Biochemist: What surface does this nanobody cover? The target is a GCN5-related N-acetyltransferase from Alphaproteobacteria.

Target sequence: MTDATPRATLKGALDRHVATLVAMATPDWPISADHCFLRVAYDNAMGDRWDQAARRPAWRHLPLDRLAVAVDILARIAAEGLPLLAALNTISLDYRRRHAHALRHHP

Starting nanobody: QVQLAESGGGLVQPGGSLRLSCSASGGTSSILLMGWYRQAPGKQRELVASILSFSLPVTNYADSVKGRFTISRDNVEKRVYLEMNNLKPEDTAVYYCNARGVRGDYWGQGTQVTVSS

Here is the predicted structure of the unmutated complex.
């Protein structure tokens, strides 16, 4: 039975994984808030700063295949923990630093 | 730890093609993201293409190369390719392989690509 849309199904999974990660987070983690986990997932699912290419909220506007990757990223972080989270957080922040520099005029 | 070896650079006429290859060795199980950056004289290093592999490959391309360049990876080994087609003089640069993962950020030595008539 598939009465729920594919997007709604992915949103449900996304929310469950975010809740798991918020509950797992320790003081040693570089992030602990739900919106930070979503940033990490969406940026890495898009391969760039996600809000450069899509409107907010991301779950509604990202291509379905990219939303599915975001869900898989969160699931894998929940399974592997801090080492994976830290690496993906760094990659996400580097995408964002690159865009911040590109938007500024530097002589 | 991780060592990157690039190949495939060279001199080519405008409109031509080149294929860059980069192989990773060492602690390669920690690699998450592989890609290519380039740096032209007097310019900052810029992303050309990257590939992140989870359930599906996630690729990113600089706007200036979309439709002309294709990044891919070998499913068995940590090796990445950049197929560069319809090359233009503005593609002239040193191209660097990059690998990013759990233990850090690694760079190749670079390979020169020159597009000149």
């Amino acid at each position: 039975m598939t009465d729920a849309t594919p997007r709604a199904t992915l949103k449900g999974a996304l929310d469950r994984h975010v809740a798991t990660l918020v509950a797992m987070a320790t003081p040693d983690w570089p992030i602990s808030a739900d919106h930070c986990f979503l940033r990490v997932a969406y940026d890495n699912a898009m391969g760039d700063r996600w809000d450069q290419a899509a409107r907010r909220p991301a779950w509604r506007h990202l291509p379905l295949d990219r939303l599915a990757v975001a869900v898989d990223i969160l699931a894998r972080i929940a399974a592997e923990g801090l080492p994976l989270l830290a690496a993906l957080n760094t990659i996400s922040l580097d995408y964002r630093r690159r865009h911040a520099h590109a938007l500024r005029h530097h002589p | 730890q991780v060592q990157l070896a690039e190949s495939g650079g060279g001199l080519v006429q405008p409109g031509g093609s080149l294929r860059l290859s980069c192989s990773a060795s060492g602690g390669t199980s920690s690699i998450l993201l592989m890609g290519w950056y380039r740096q032209a004289p007097g310019k900052q290093r810029e992303l050309v293409a990257s590939i992140l592999s989870f359930s599906l490959p996630v690729t990113n391309y600089a706007d200036s190369v979309k439709g002309r360049f294709t990044i891919s990876r070998d499913n068995v080994e940590k090796r990445v390719y950049l197929e560069m087609n319809n090359l233009k003089p503005e593609d002239t640069a040193v191209y660097y392989c990059n690998a990013r993962g759990v233990r850090g950020d690694y760079w190749g030595q670079g390979t020169q690509v020159t597009v000149s008539s």

Structural biologist: A mostly helical patch, with hydrophobic side chains among charged ones and a short loop alongside. All structures and binding effects here are computed, not measured. Numbering is sequential along each chain, with no antibody scheme. Each variant is built on, and compared with, the best design so far, the baseline.

Biochemist: What would you anticipate from R100→V in CDR3?

Structural biologist: A large predicted decline. The arginine rests against the target's I91 and forms a salt bridge with its D94. Valine is short and uncharged, and the variant finds no convincing placement.

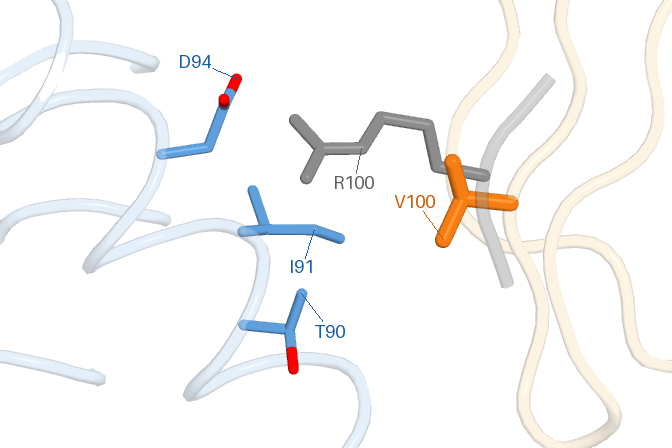
R100→V near T90, I91 and D94, with the old side chain gray, the new one orange and target residues blue. Dashes in these pictures mark polar contacts in a single prediction; the discussion ignores those that don't recur across predictions.

Biochemist: Would you expect F54→D with V58→L, both in CDR2, to help?

Structural biologist: No, they should hinder binding severely. F54 lies against the target's I73, R76 and L88, and V58 against its A45, M46 and V69. The variant's placement is uncertain. Charge in a greasy site is a plausible cause, but the edits aren't separated.

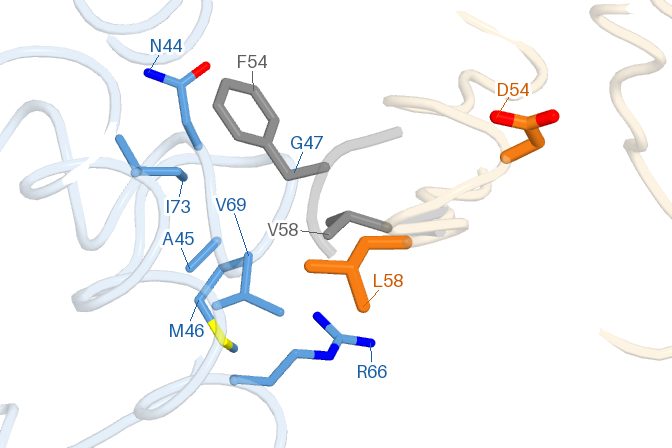
F54→D and V58→L laid onto the baseline's pose, with target A45, M46, V69 and I73.

Biochemist: Suppose someone swapped in F54→E alone. An upgrade?

Structural biologist: No, a predicted downgrade. Glutamate keeps none of the ring's contacts. The binder shifts, gaining a hydrogen bond from its Y37 to the target's R98 but leaving target N44, A45 and M46. The site seems to prefer a ring, despite the nearby arginine.

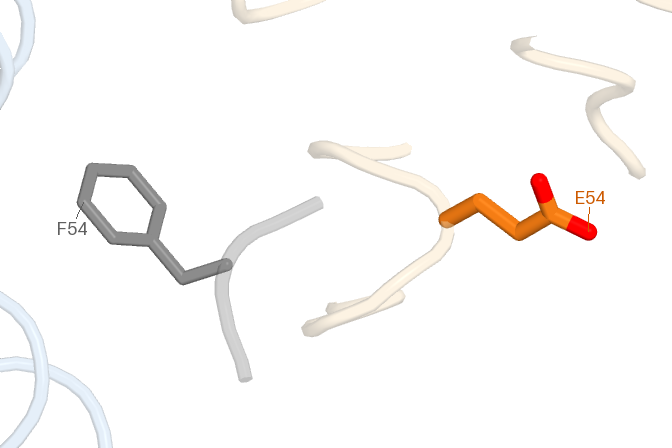
F54→E, with the old binder laid onto the new pose and no target residue close enough to draw.

Biochemist: Tell me whether L32→H in CDR1 affects binding.

Structural biologist: It seems to: predicted binding weakens sharply. Leucine nestles among the target's L84, L88 and I91, and with histidine no reliable complex emerges. A flat, polar ring probably suits that aliphatic cluster poorly.

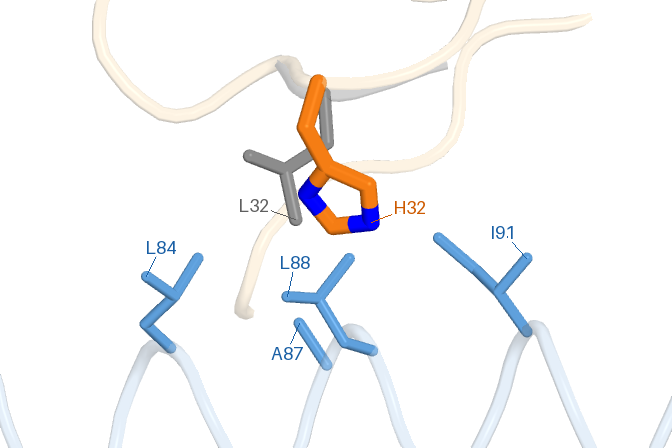
L32→H laid onto the baseline's pose, with target L84, A87, L88 and I91.

Biochemist: What do you anticipate from R100→I with V102→F in CDR3?

Structural biologist: A steep predicted decline. Isoleucine cannot pair with the target's D94, and phenylalanine adds bulk where valine meets the target's P83. The docking is unreliable, and either edit could contribute.

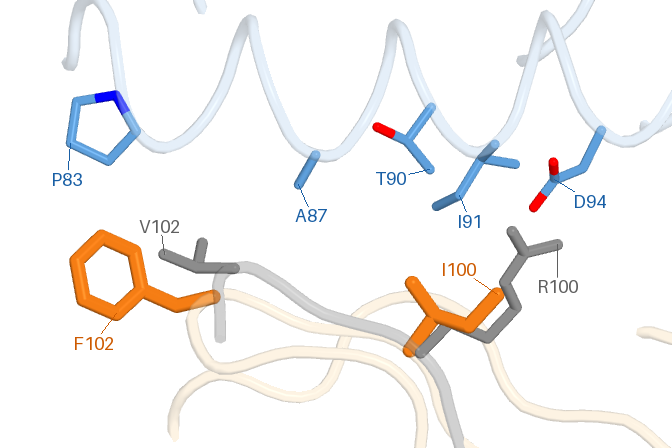
R100→I and V102→F laid onto the baseline's pose, with target P83, I91 and D94.

Biochemist: Should S55→R in CDR2 with V102→I help engagement?

Structural biologist: No, predicted engagement is about the same. Serine sits against the target's D72, whereas arginine only grazes that residue and A68. Isoleucine keeps the target's P83 and adds its L84. The baseline stays.

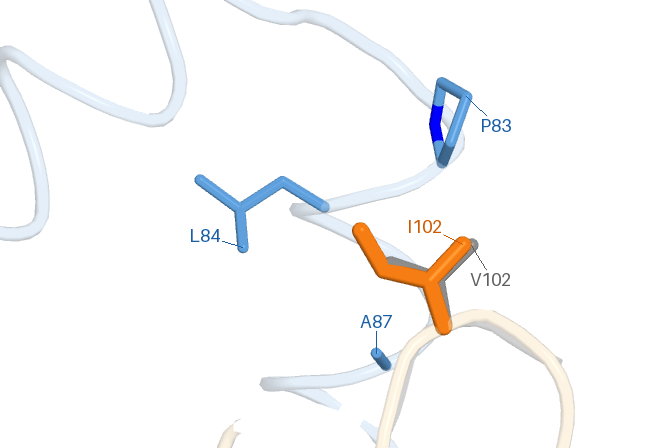
V102→I beside target P83, L84 and A87.

Biochemist: Would L32→Y be an upgrade?

Structural biologist: No, a large predicted downgrade. Tyrosine touches the target's L84 and A87 but gives up L88 and I91, while the binder's V58 loses target M46. Leucine's shape apparently matters.

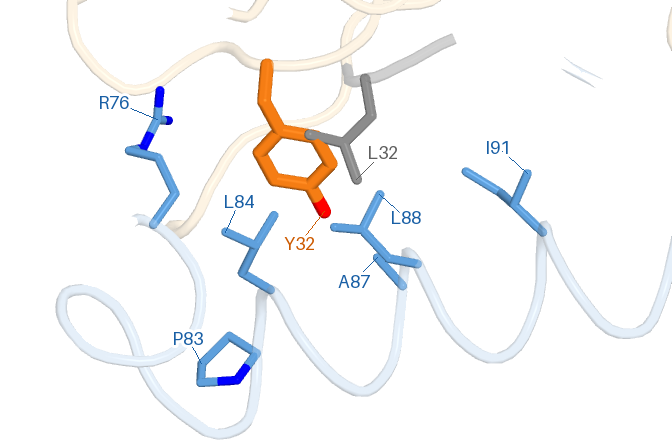
L32→Y among target L84, A87, L88 and I91.

Biochemist: Does S53→R in CDR2 with R100→H affect binding?

Structural biologist: It seems to: modelled binding is far weaker, with no dependable placement. S53 has no stable contact to lose. Histidine, shorter than arginine and mostly neutral, probably cannot sustain the salt bridge to the target's D94, though the new arginine may also interfere.

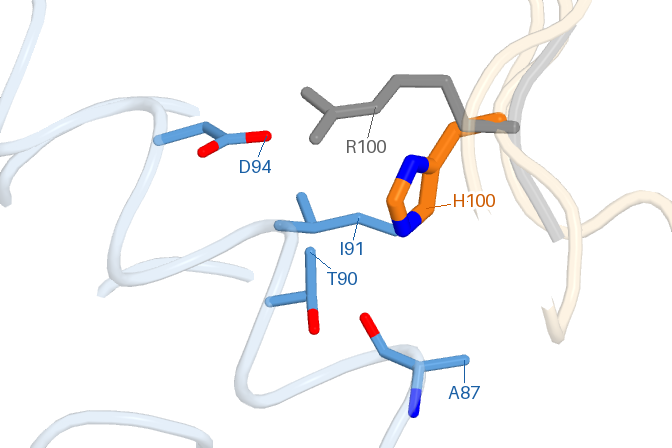
R100→H laid onto the baseline's pose, with target T90, I91 and D94.

Biochemist: What outcome would you anticipate for V58→T with R100→E?

Structural biologist: A large predicted decline. The binder docks differently: glutamate pairs with the target's R66 instead of D94, and threonine merely brushes its A68, abandoning valine's hydrophobic partners. Repulsion from D94 may contribute.

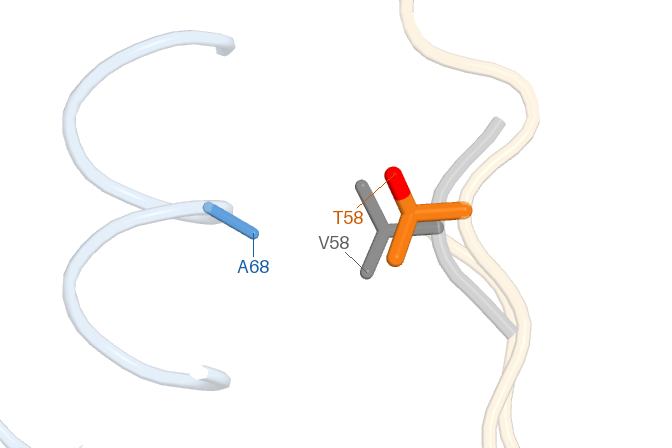
V58→T near target A68, with the old binder laid onto the new pose.

Biochemist: Would you expect T59→I in CDR2 to help?

Structural biologist: No, predicted engagement seems unaffected. Threonine only skims the target's M46 and R66, and isoleucine makes no lasting contact, so the position looks peripheral. The baseline stays.

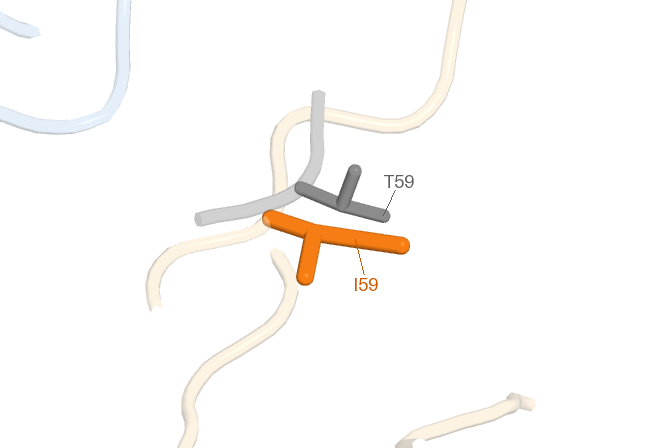
T59→I, with no target residue close enough to draw.

Biochemist: Suppose someone swapped in R100→T. An upgrade?

Structural biologist: No, a major predicted downgrade, without a credible complex. A hydroxyl apparently cannot replace arginine's reach across the target's I91 or its charge at D94.

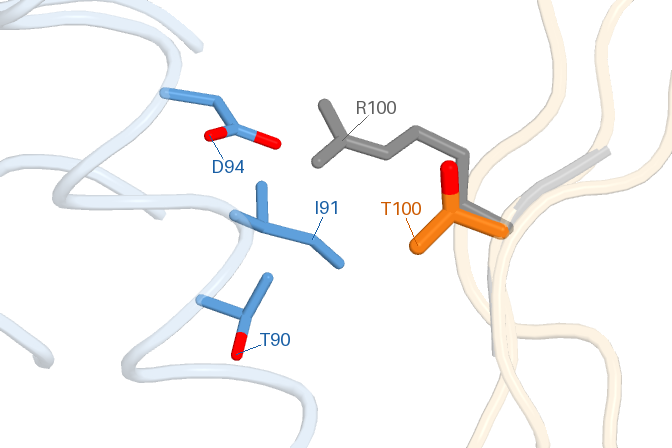
R100→T laid onto the baseline's pose, with target T90, I91 and D94.

Biochemist: Tell me whether F54→W with N98→E in CDR3 affects binding.

Structural biologist: It seems to: predicted binding improves. Tryptophan keeps the target's I73, R76 and L88, adds V69, D72 and L84, and hydrogen-bonds to D72. Binder position 98 has no steady contact before or after. The larger ring is the likelier cause, though it isn't isolated. Both edits enter the baseline.

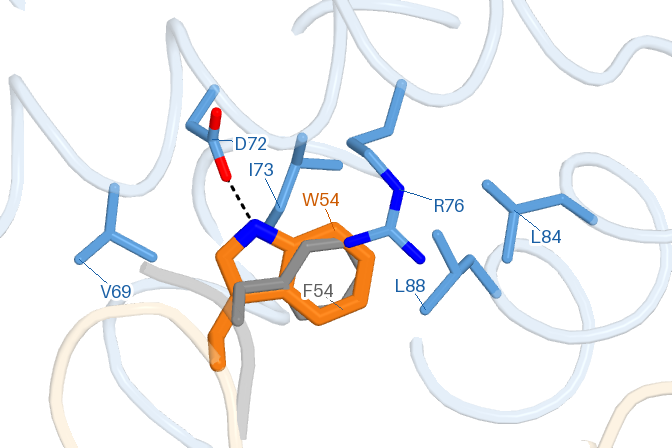
F54→W among target V69, D72, I73, R76, L84 and L88.

Biochemist: On that baseline, what would you anticipate from R100→S?

Structural biologist: A large predicted decline. Arginine still meets the target's I91 and D94, and with serine the placement becomes uncertain. Length and positive charge again appear necessary.

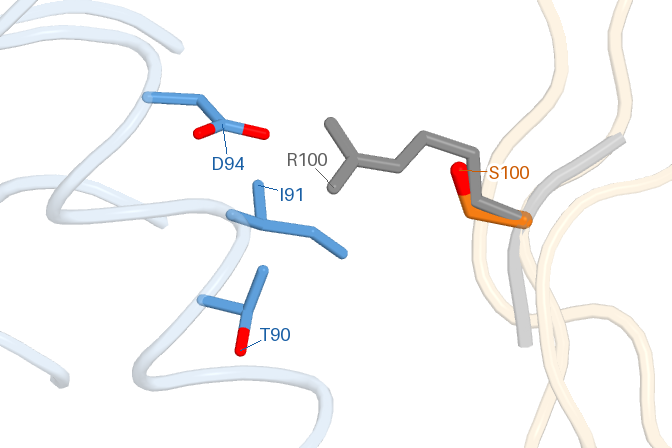
R100→S laid onto the baseline's pose, with target T90, I91 and D94.

Biochemist: Would L33→F in CDR1 help the binder engage?

Structural biologist: No, it should hinder engagement greatly. Leucine leans on the target's I91, which phenylalanine scarcely reaches. The binder's W54 also loses target L84 and D72, hydrogen bond included, suggesting that a poor fit here disturbs CDR2.

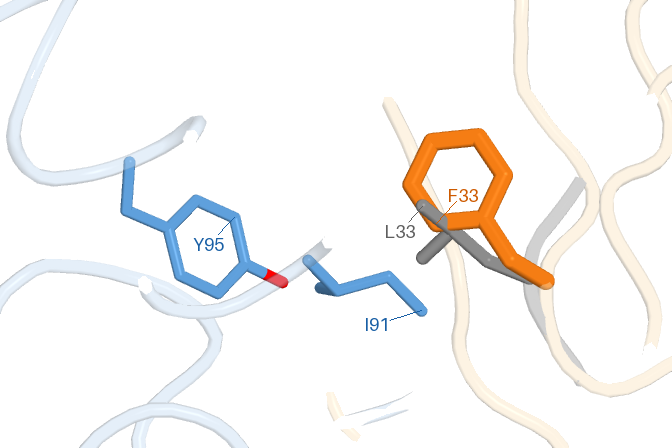
L33→F beside target I91 and Y95.

Biochemist: And would L32→A be an upgrade?

Structural biologist: No, a severe predicted downgrade, with no trustworthy docking. A methyl group presumably cannot fill the space among the target's L84, L88 and I91.

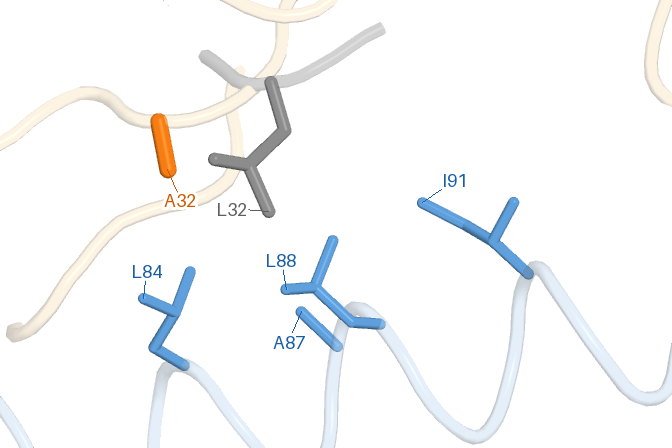
L32→A laid onto the baseline's pose, with target L84, A87, L88 and I91.

Biochemist: Does W54→F with V58→N affect binding?

Structural biologist: It seems to: predicted binding weakens. Position 54 loses the target's V69 and D72, though it gains a backbone hydrogen bond with R76. Asparagine trades valine's packing against target A45 and M46 for a hydrogen bond to the A45 backbone and contact with V69. The binder's L33, L52 and L56 lose contacts too. Neither edit can be blamed alone.

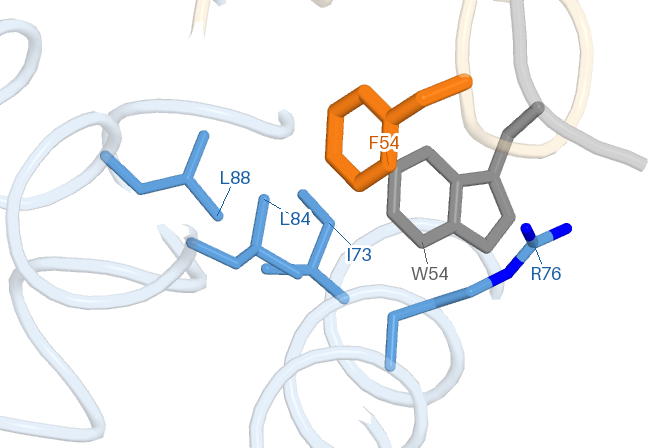
W54→F near target I73, R76, L84 and L88, with the old binder laid onto the new pose.

Biochemist: What would you anticipate from L56→P in CDR2?

Structural biologist: A predicted improvement. Proline keeps the target's V69 but drops D65. The binder's N60 gains target D48, while W54 loses packing against target D72 and L84. These trades don't obviously explain the gain; proline may stiffen the loop favorably. It joins the baseline.

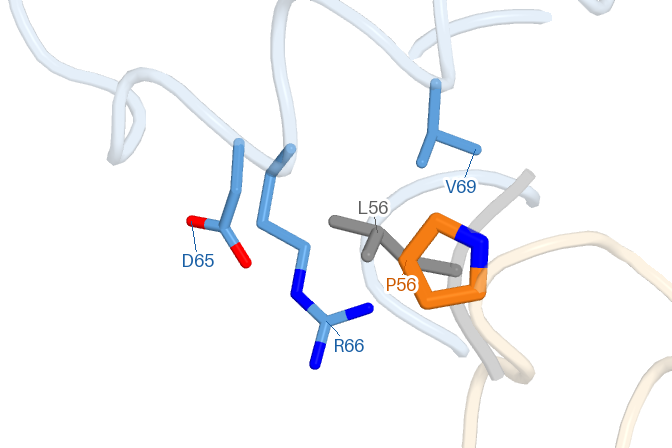
L56→P beside target D65, R66 and V69.

Biochemist: Would you expect L33→N with T59→V to help?

Structural biologist: No, they should hinder binding considerably. Asparagine still touches the target's I91, and valine, like threonine, only grazes its M46, but the binder's P56 loses target V69. A polar amide beside I91 is a possible cause.

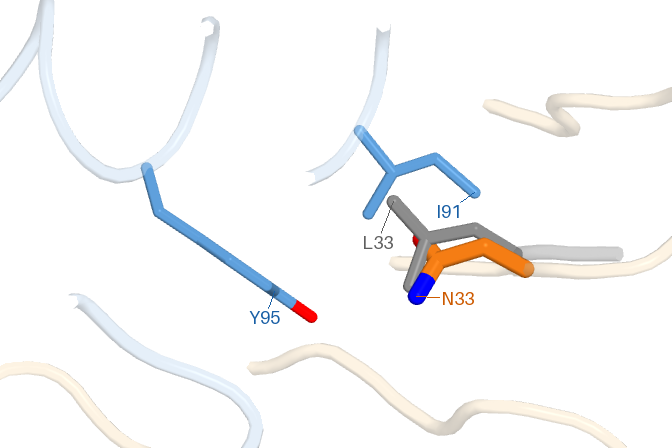
L33→N, paired with T59→V, beside target I91 and Y95.

Biochemist: Suppose someone swapped in L33→N alone. An upgrade?

Structural biologist: No, a large predicted downgrade, so this edit does harm by itself. Asparagine keeps the target's I91 and hydrogen-bonds to its Y95, and the binder shifts to bond with target R98 and G47 as well. But the binder's L32, P56 and V58 lose target L84, V69 and M46, respectively. The polar gains apparently don't repay the lost packing.

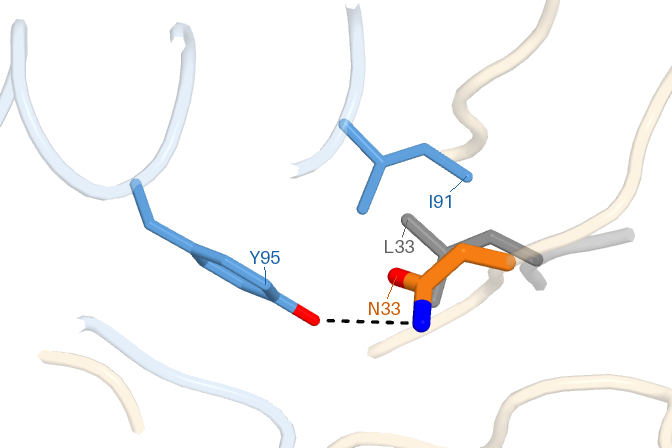
L33→N alone beside target I91 and Y95.

Biochemist: Which design is best overall?

Structural biologist: The one carrying F54→W, L56→P and N98→E. It is predicted to bind far better than the start, with a confidently modelled interface.

Final nanobody: QVQLAESGGGLVQPGGSLRLSCSASGGTSSILLMGWYRQAPGKQRELVASILSWSPPVTNYADSVKGRFTISRDNVEKRVYLEMNNLKPEDTAVYYCEARGVRGDYWGQGTQVTVSS

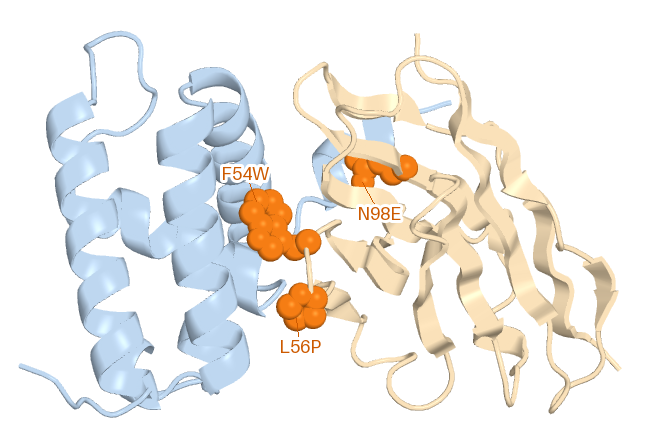
The final complex, with the target pale blue, the binder pale orange and side chains that differ from the start as orange spheres.

Biochemist: So what does this target want?

Structural biologist: The predictions favor arginine at binder position 100, reaching over the target's I91 to D94, and leucines at 32 and 33 against its L84, L88 and I91. At 54 they favor a large aromatic among the target's V69, I73, R76 and L88, probably best as tryptophan bonding to D72. At 56 they favor proline against target V69.

The binder's L52, V58, N60 and V102 complete the interface against the target's N44, A45 and M46, G47 and D48, and P83, respectively, though none is changed alone. Binder position 59 looks tolerant.

The predictions argue against losing the arginine, putting an acid at 54, or making either CDR1 leucine polar or aromatic. Shrinking L32 fares badly too, and new hydrogen bonds seem a poor trade when they cost hydrophobic fit.